The target is the protein component of ribonuclease P from Actinomycetota.

Target sequence: MTRANGVQVQSRDVQRVFDEGRPVHGRRVVVFLASGTGAAAFVAGRKVGNAVTRNRARRILRAAWLEVAPGIGNGHDAVLVAREAIRGAKTQDLVAEMTQLLRGEITHP

Starting nanobody, numbered sequentially along the chain rather than by an antibody scheme: EVQLVESGGGLVQAGESLRLSCAASGSDSEFLLMGWYRQPPGKQREGVAAIIFDEFISYAESVKGRFAISKANAKNTVYLQMNSLRPEDTAVYYCKVLDLDSFYWGQGTQVTVSS

Modelled complex:
């Protein structure tokens, strides 16, 4: 797992986000948000599919998050978990979904 | 609906071992986290060990090298092997699981370590 800025994310950091964070439920993704420094992890479980499908799901989540994250700022750590409905989705579908889900978290400089 | 059943607690002497188990029933859900937490007398609940997404293991610093978390092939049962127990490990131990929608706590099992 890797921070958005390229710094390695430890398993304890992911556990903290799961323990202390709040889930934001979407159709294709669940976003767990906690106070933090802008780190993100991208996760896809066996219900998403085989290894190839899971890798694609993680790539889509990462790409969409990179578009959305600047609007949120760097005060959060996030763990993004793919749901089954992510199969067949495109990055733009996830950008739209994340933007709507995180509307209350968006800040403007 | 997920129900958690913890077992394996008890009273032991310092230096001895215990093995806790936690069986999750009522669901075939894939869990993001299965873990053990403890509440020592008069203190807040604290994390002990967790398996995250069936791949990553986290331990509290105070238990590294003494405690080992593992999961059965059935994946809905998690264990905590507690070796070299100390009086400060005395606590109620809770199992926690997290799925996409909710987290669930077990009822707790008492572990008492006498010196």
């Amino acid at each position: 797992m890797t921070r958005a800025n390229g710094v390695q994310v430890q398993s304890r950091d992911v556990q903290r986000v799961f323990d202390e964070g709040r889930p934001v439920h979407g159709r294709r993704v669940v976003v767990f948000l906690a106070s933090g420094t802008g780190a993100a992890a991208f996760v896809a479980g066996r219900k998403v599919g085989n290894a190839v499908t899971r890798n694609r799901a993680r790539r889509i989540l990462r790409a969409a998050w990179l578009e959305v994250a600047p609007g949120i700022g760097n005060g959060h750590d996030a763990v993004l978990v793919a749901r089954e409905a992510i199969r067949g989705a495109k990055t733009q579908d996830l950008v739209a979904e994340m933007t709507q889900l995180l509307r209350g978290e968006i800040t403007h400089p | 609906e997920v129900q958690l059943v913890e077992s394996g607690g008890g009273l032991v002497q310092a230096g001895e071992s215990l093995r806790l188990s936690c069986a999750a029933s009522g669901s075939d859900s894939e869990f993001l986290l299965m873990g053990w937490y403890r509440q020592p007398p008069g203190k807040q609940r604290e994390g002990v060990a967790a398996i995250i997404f069936d791949e990553f293991i986290s331990y509290a610093e105070s238990v590294k090298g003494r405690f080992a978390i593992s999961k059965a092939n059935a994946k809905n049962t998690v264990y905590l092997q507690m070796n070299s127990l100390r009086p400060e490990d005395t606590a109620v131990y809770y199992c926690k699981v997290l799925d996409l929608d909710s987290f669930y706590w077990g009822q707790g099992t008492q572990v008492t370590v006498s010196s």

All structures and outcomes here are computed predictions, not experimental measurements.

## Round 1: CDR2 position 58

S58N gives a far better predicted binder than the starting design. The binder's Ser58 hydrogen-bonds to target Gln15. Asn58 keeps that bond and also rests against target Ser11, bonding to its side chain and backbone. The longer amide, both donor and acceptor, probably suits the spacing of these polar helix residues. Nearby, binder Ile57 gives up its backbone bond to Ser11, and binder Phe53 shifts from target Ala44 and Gly45 toward Val14 and Phe18. This design becomes the template.

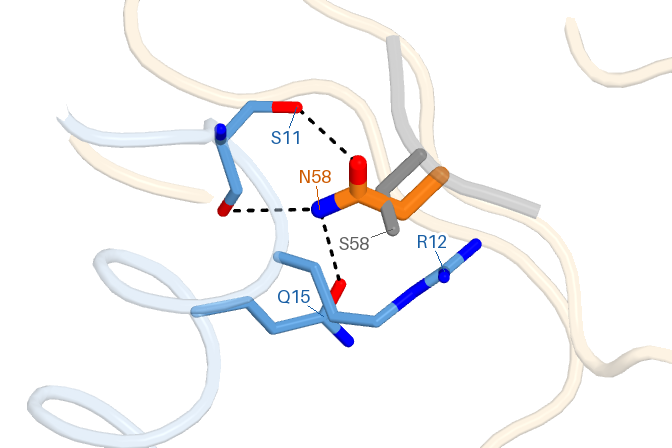
S58N beside target Ser11, Arg12 and Gln15, with the old side chain in gray, the new one in orange and target residues in blue. Throughout, dashed lines are the polar contacts of just the one model drawn; the discussion ignores those that don't recur across predictions.

## Round 2: CDR2 position 56

F56Y leaves predicted binding about where it was. Tyrosine lies against target Met1 and Ser11 just as phenylalanine does, and its hydroxyl finds no hydrogen-bond partner on the target. The shared ring appears to do the work, and the template keeps Phe56.

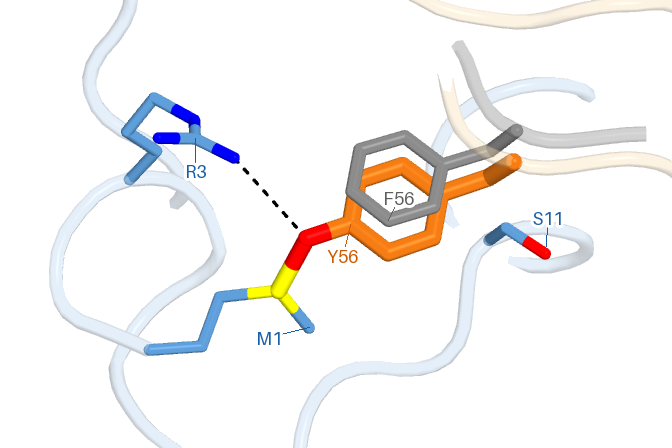
F56Y with target Met1, Arg3 and Ser11.

## Round 3: CDR3 position 98

The calculation strongly disfavors L98F. Both side chains contact target Phe18 and Phe32, but with the larger ring in place, binder Leu32 loses its hold on those residues and on target Val81. Contacts gained by binder Asn58, Leu100 and Phe103 do not compensate. The ring probably crowds its neighbor off a shared hydrophobic patch, so Leu98 stays.

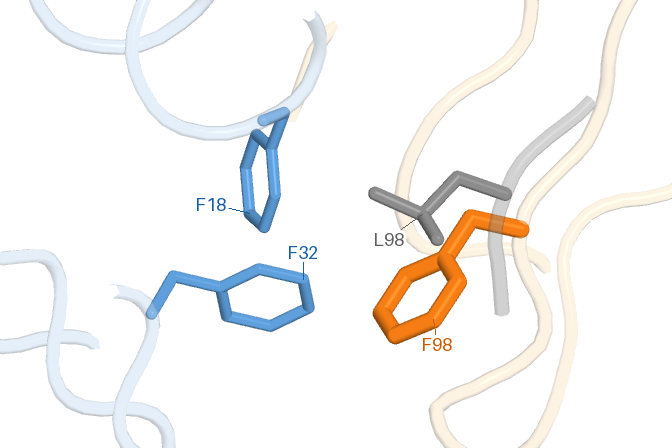
L98F with target Phe18 and Phe32.

## Round 4: CDR2 position 53

F53V is essentially neutral in the calculation. The binder's Phe53 spans target Met1, Val14, Phe18 and Val43, whereas valine reaches only Phe18 and Val43. A small hydrophobic group on these residues seems sufficient. With no gain from the change, Phe53 remains.

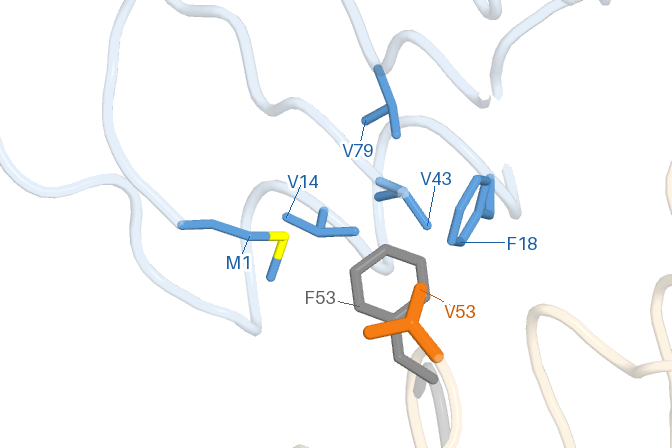
F53V with target Met1, Val14, Phe18, Val43 and Val79.

## Round 5: CDR1 position 33

With L33H, the nanobody is much less likely to bind, by the model. The template's Leu33 sits against target Phe18. The histidine variant has no reliable predicted pose, so its contacts cannot be described. A polar, flat imidazole may be a poor substitute for leucine against this aromatic side chain. Leu33 is retained.

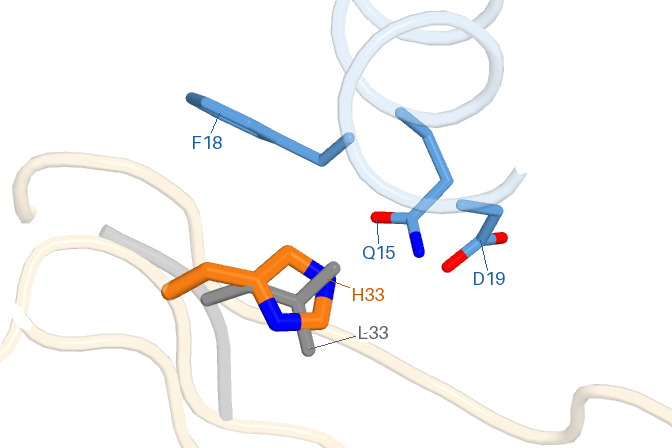
L33H with target Gln15, Phe18 and Asp19.

## Round 6: CDR2 position 58

N58Y is predicted to weaken binding sharply. Tyrosine leans on target Arg12 and Gln15 but makes none of asparagine's hydrogen bonds to Ser11 and Gln15. Binder Phe53 also slides off target Val14 and Phe18 toward Ala44, Gly45 and Val81. This site appears to reward well-placed polar groups more than bulk, and Asn58 stays in the template.

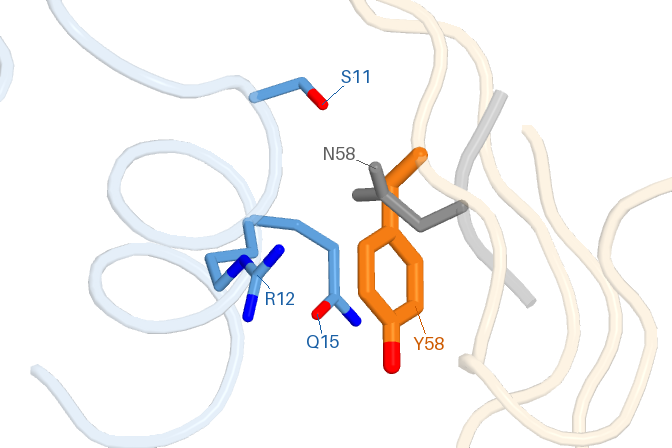
N58Y with target Ser11, Arg12 and Gln15.

## Round 7: CDR1 position 30

E30D makes no appreciable difference to predicted binding. The binder's Glu30 lies along target Gly45 and Arg46, with a hydrogen bond to the Arg46 backbone and a salt bridge to its side chain. The shorter aspartate only grazes Arg46. These interactions evidently add little, perhaps because water competes for the same charged groups. The template keeps Glu30.

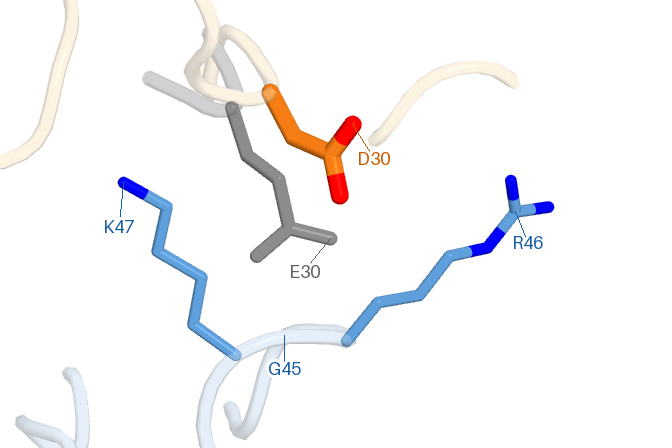
E30D with target Gly45, Arg46 and Lys47.

## Round 8: CDR3 position 100

L100F yields a poorer predicted binder. The binder's Leu100 contacts target Val30 and Val81 and makes a backbone hydrogen bond to His25. Phenylalanine keeps Val81 but leaves Val30 and His25 for Gly45 and Lys47, while binder Phe103 picks up target Phe32. The ring may be too large to settle against the strand valines. The change is dropped.

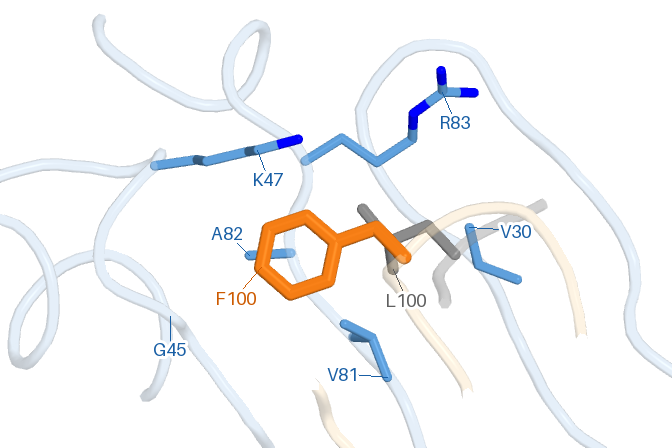
L100F with target Val30, Gly45, Lys47, Val81 and Arg83.

## Round 9: CDR2 position 52

I52P is expected to hurt binding badly. Proline touches target Gln15 as isoleucine does, but its neighbors rearrange. Binder Phe53 leaves target Val14 and Phe18 for Gly45, and binder Ala50 and Asn58 press against Gln15. Isoleucine may help hold CDR2 in shape, a role for which proline, with its restricted backbone and missing amide hydrogen, is poorly suited. Ile52 is kept.

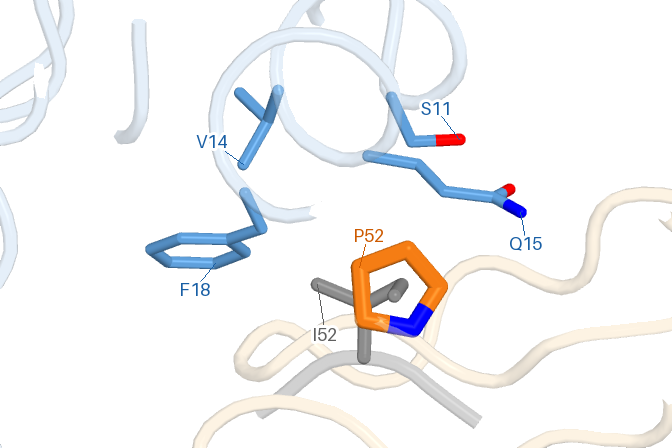
I52P with target Ser11, Val14, Gln15 and Phe18.

## Round 10: CDR1 position 30

The calculation neither favors nor disfavors E30Y. Tyrosine retains the contact with target Gly45 but gives up all of glutamate's interactions with Arg46. Since both a shorter acid and an uncharged ring are tolerated, the salt bridge looks dispensable. The template is unchanged.

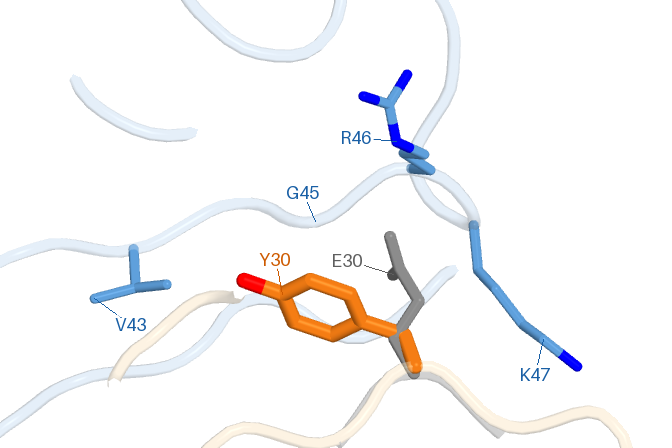
E30Y with target Val43, Gly45, Arg46 and Lys47.

## Round 11: CDR2 position 52

I52N produces a far poorer predicted binder. Asparagine loses isoleucine's contact with target Gln15 and merely brushes Val14. Binder Phe53 also leaves target Val14, binder Phe56 leaves Met1, and binder Phe103 replaces Tyr37 in packing against target Asp19. Together with the proline result, this suggests that a branched hydrophobic side chain here helps position the surrounding residues. Ile52 stays.

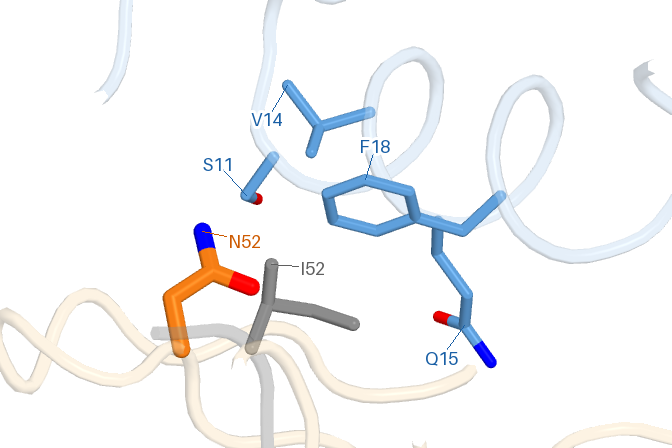
I52N with target Ser11, Val14, Gln15 and Phe18.

## Round 12: CDR1 position 32

By the model, L32Y makes binding much less likely. The binder's Leu32 nestles among target Phe18, Phe32 and Val81, but tyrosine keeps only Val81, and binder Phe53 loses target Val14. The long, rigid phenol probably cannot fit the nonpolar space that leucine fills. The template retains Leu32.

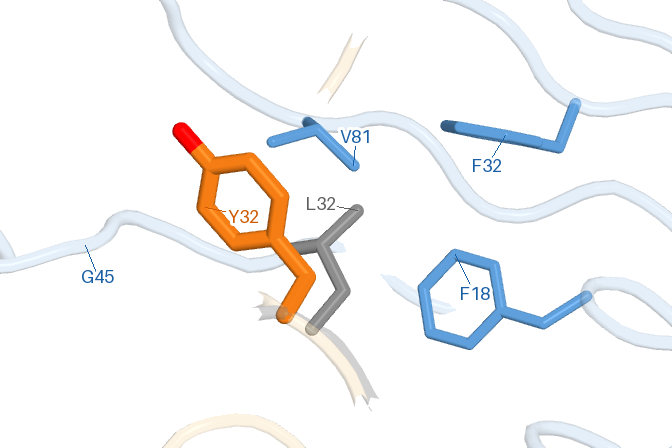
L32Y with target Phe18, Phe32, Gly45 and Val81.

## Round 13: CDR1 position 33

L33F is disfavored by the calculation. Phenylalanine preserves leucine's contact with target Phe18 and adds Gln15, and binder Asp101 reaches target His25. However, binder Leu32 comes away from target Phe18 and Phe32. As in round 3, an added ring seems to gain its place at a neighbor's expense, so Leu33 remains.

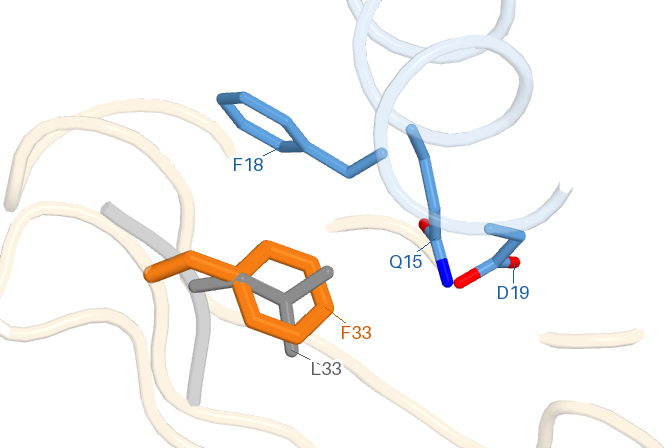
L33F with target Gln15, Phe18 and Asp19.

## Round 14: CDR1 position 29

S29G is expected neither to help nor to hurt. The binder's Ser29 is only marginally in contact with target Lys47, and glycine is similarly peripheral to Arg46. There seems to be little interaction here to lose, and the template keeps serine.

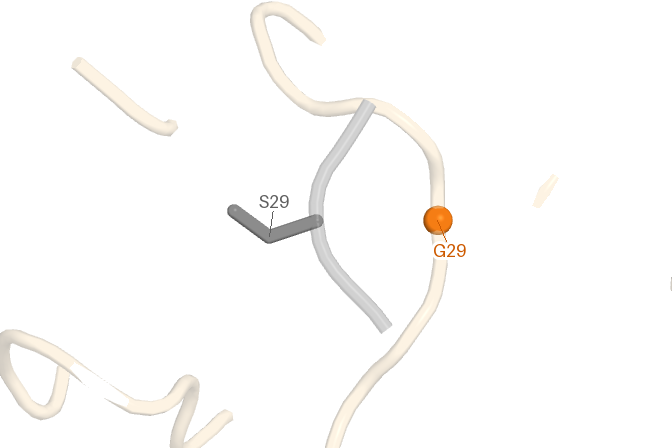
S29G, with the old binder laid onto the new pose and no target residue close enough to be drawn.

## Round 15: CDR1 position 32

A large loss of binding is predicted for L32E. Leucine's packing with target Phe18, Phe32 and Val81 gives way to a complex whose pose is too uncertain to interpret. Burying a carboxylate among those nonpolar residues would probably be costly. Taken with the tyrosine result, this points to a need for a compact hydrophobic side chain, and Leu32 stays.

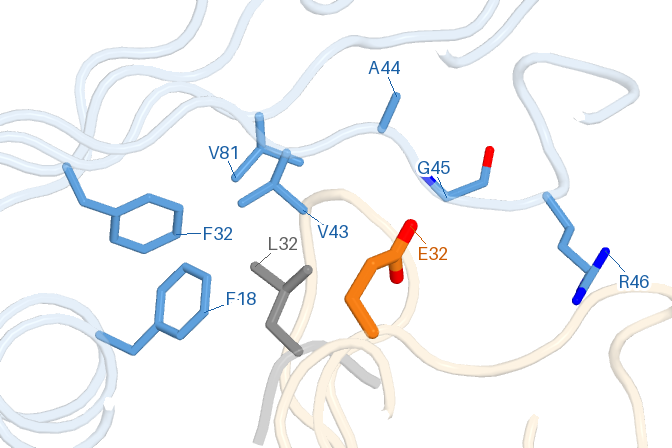
L32E with target Phe18, Phe32, Val43, Arg46 and Val81.

## Round 16: CDR3 position 100

L100I is predicted to strengthen binding. Isoleucine keeps leucine's contacts with target Val30 and Val81 and adds packing against Arg83, although the backbone hydrogen bond to His25 disappears. That bond is therefore not essential. Branching closer to the backbone may fit this strand surface better than either leucine or the phenylalanine of round 8. The design with S58N+L100I becomes the template.

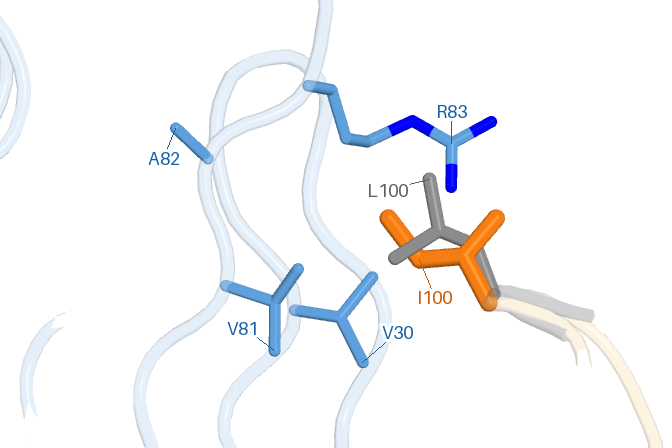
L100I with target Val30, Val81, Ala82 and Arg83.

## Round 17: CDR3 position 103

The calculation favors F103E. The binder's Phe103 rests on target Phe18, whereas glutamate scarcely reaches it, so the direct contacts do not explain the gain. Removing a ring might give the neighboring leucines more room, or a negative charge might suit this arginine-rich target, but both ideas are conjecture. The change is carried forward, and the template is now S58N+L100I+F103E.

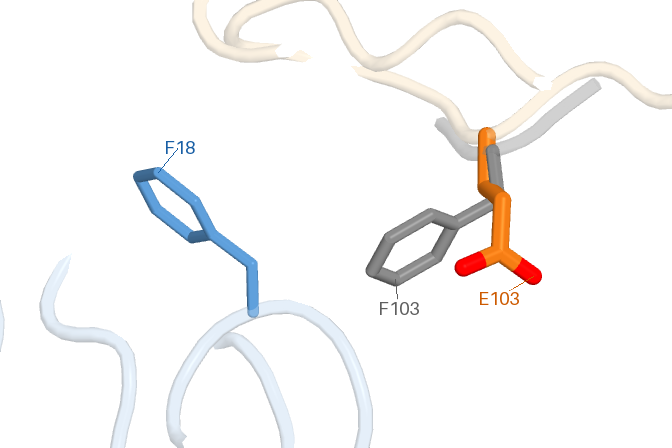
F103E with target Phe18.

## Round 18: CDR2 position 53

F53L gives about as good a predicted binder as the template. Like valine in round 4, leucine retains target Phe18 and Val43 while letting go of Met1 and Val14. Binder Ile52 also gains a contact with Phe18. The position appears to accept hydrophobic side chains of several sizes, and Phe53 is left in place.

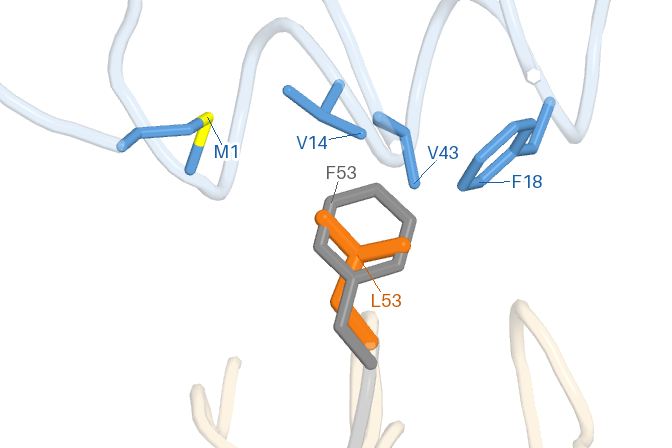
F53L with target Met1, Val14, Phe18 and Val43.

## Round 19: CDR1 position 33

L33G is expected to hurt considerably. Without a side chain, the position all but loses target Phe18. Binder Tyr37, Ala50 and Ile52 close in on that ring, while binder Leu32 and Phe53 lose it and Tyr37 stops packing against target Asp19. Leucine probably has the size and nonpolar character to organize this cluster, which glycine, histidine and phenylalanine each fail to match. Leu33 is retained.

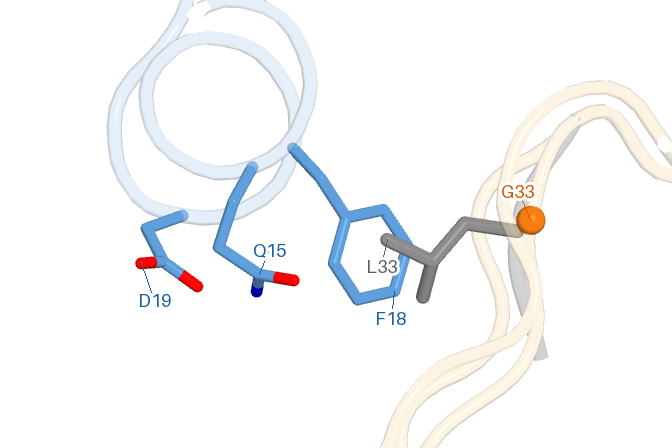
L33G with target Gln15, Phe18 and Asp19.

## The resulting design

The best design carries S58N+L100I+F103E. It is a far better predicted binder than the starting nanobody, and its interface is modelled with confidence.

Final sequence: EVQLVESGGGLVQAGESLRLSCAASGSDSEFLLMGWYRQPPGKQREGVAAIIFDEFINYAESVKGRFAISKANAKNTVYLQMNSLRPEDTAVYYCKVLDIDSEYWGQGTQVTVSS

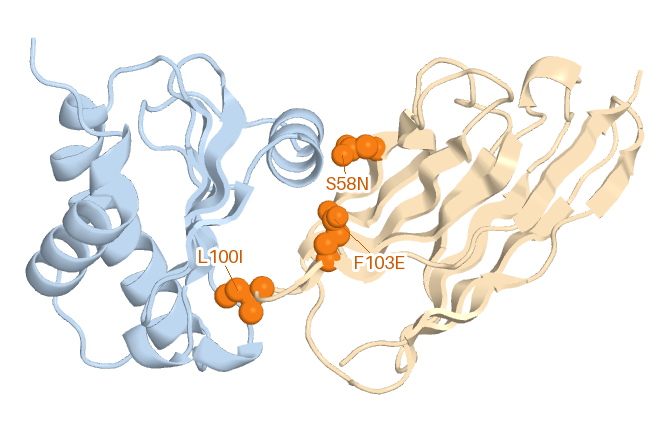
The whole final complex, with the target in pale blue, the binder in pale orange and the side chains changed by S58N+L100I+F103E as orange spheres.

## What the target wants from a binder

The predictions favor a close-fitting aliphatic cover for the hydrophobic patch formed by target Phe18, Phe32, Val30 and Val81. Binder positions 32, 33 and 98 each prefer leucine to the alternatives tried, and position 100 prefers isoleucine. Aromatic replacements are disfavored at all four, as are an acid at 32 and histidine or glycine at 33. At binder position 103, glutamate is favored over phenylalanine even though a contact with target Phe18 fades.

Along the target helix bearing Ser11 and Gln15, the calculation favors asparagine at binder position 58, where it can hydrogen-bond to both, supported by isoleucine at 52. Tyrosine at 58 and proline or asparagine at 52 are heavily disfavored. The final model also pairs binder Tyr37 and Lys96 with target Asp19, and binder Asp101 with target Arg83, although no round tests those binder positions.

There is more freedom elsewhere on the binder. Position 53 accepts phenylalanine, leucine or valine, position 56 accepts phenylalanine or tyrosine, and positions 29 and 30 tolerate the changes tried. Overall, the predictions favor a snug aliphatic core beside well-placed hydrogen bonds, and disfavor added bulk that displaces neighboring side chains from the patch around target Phe18.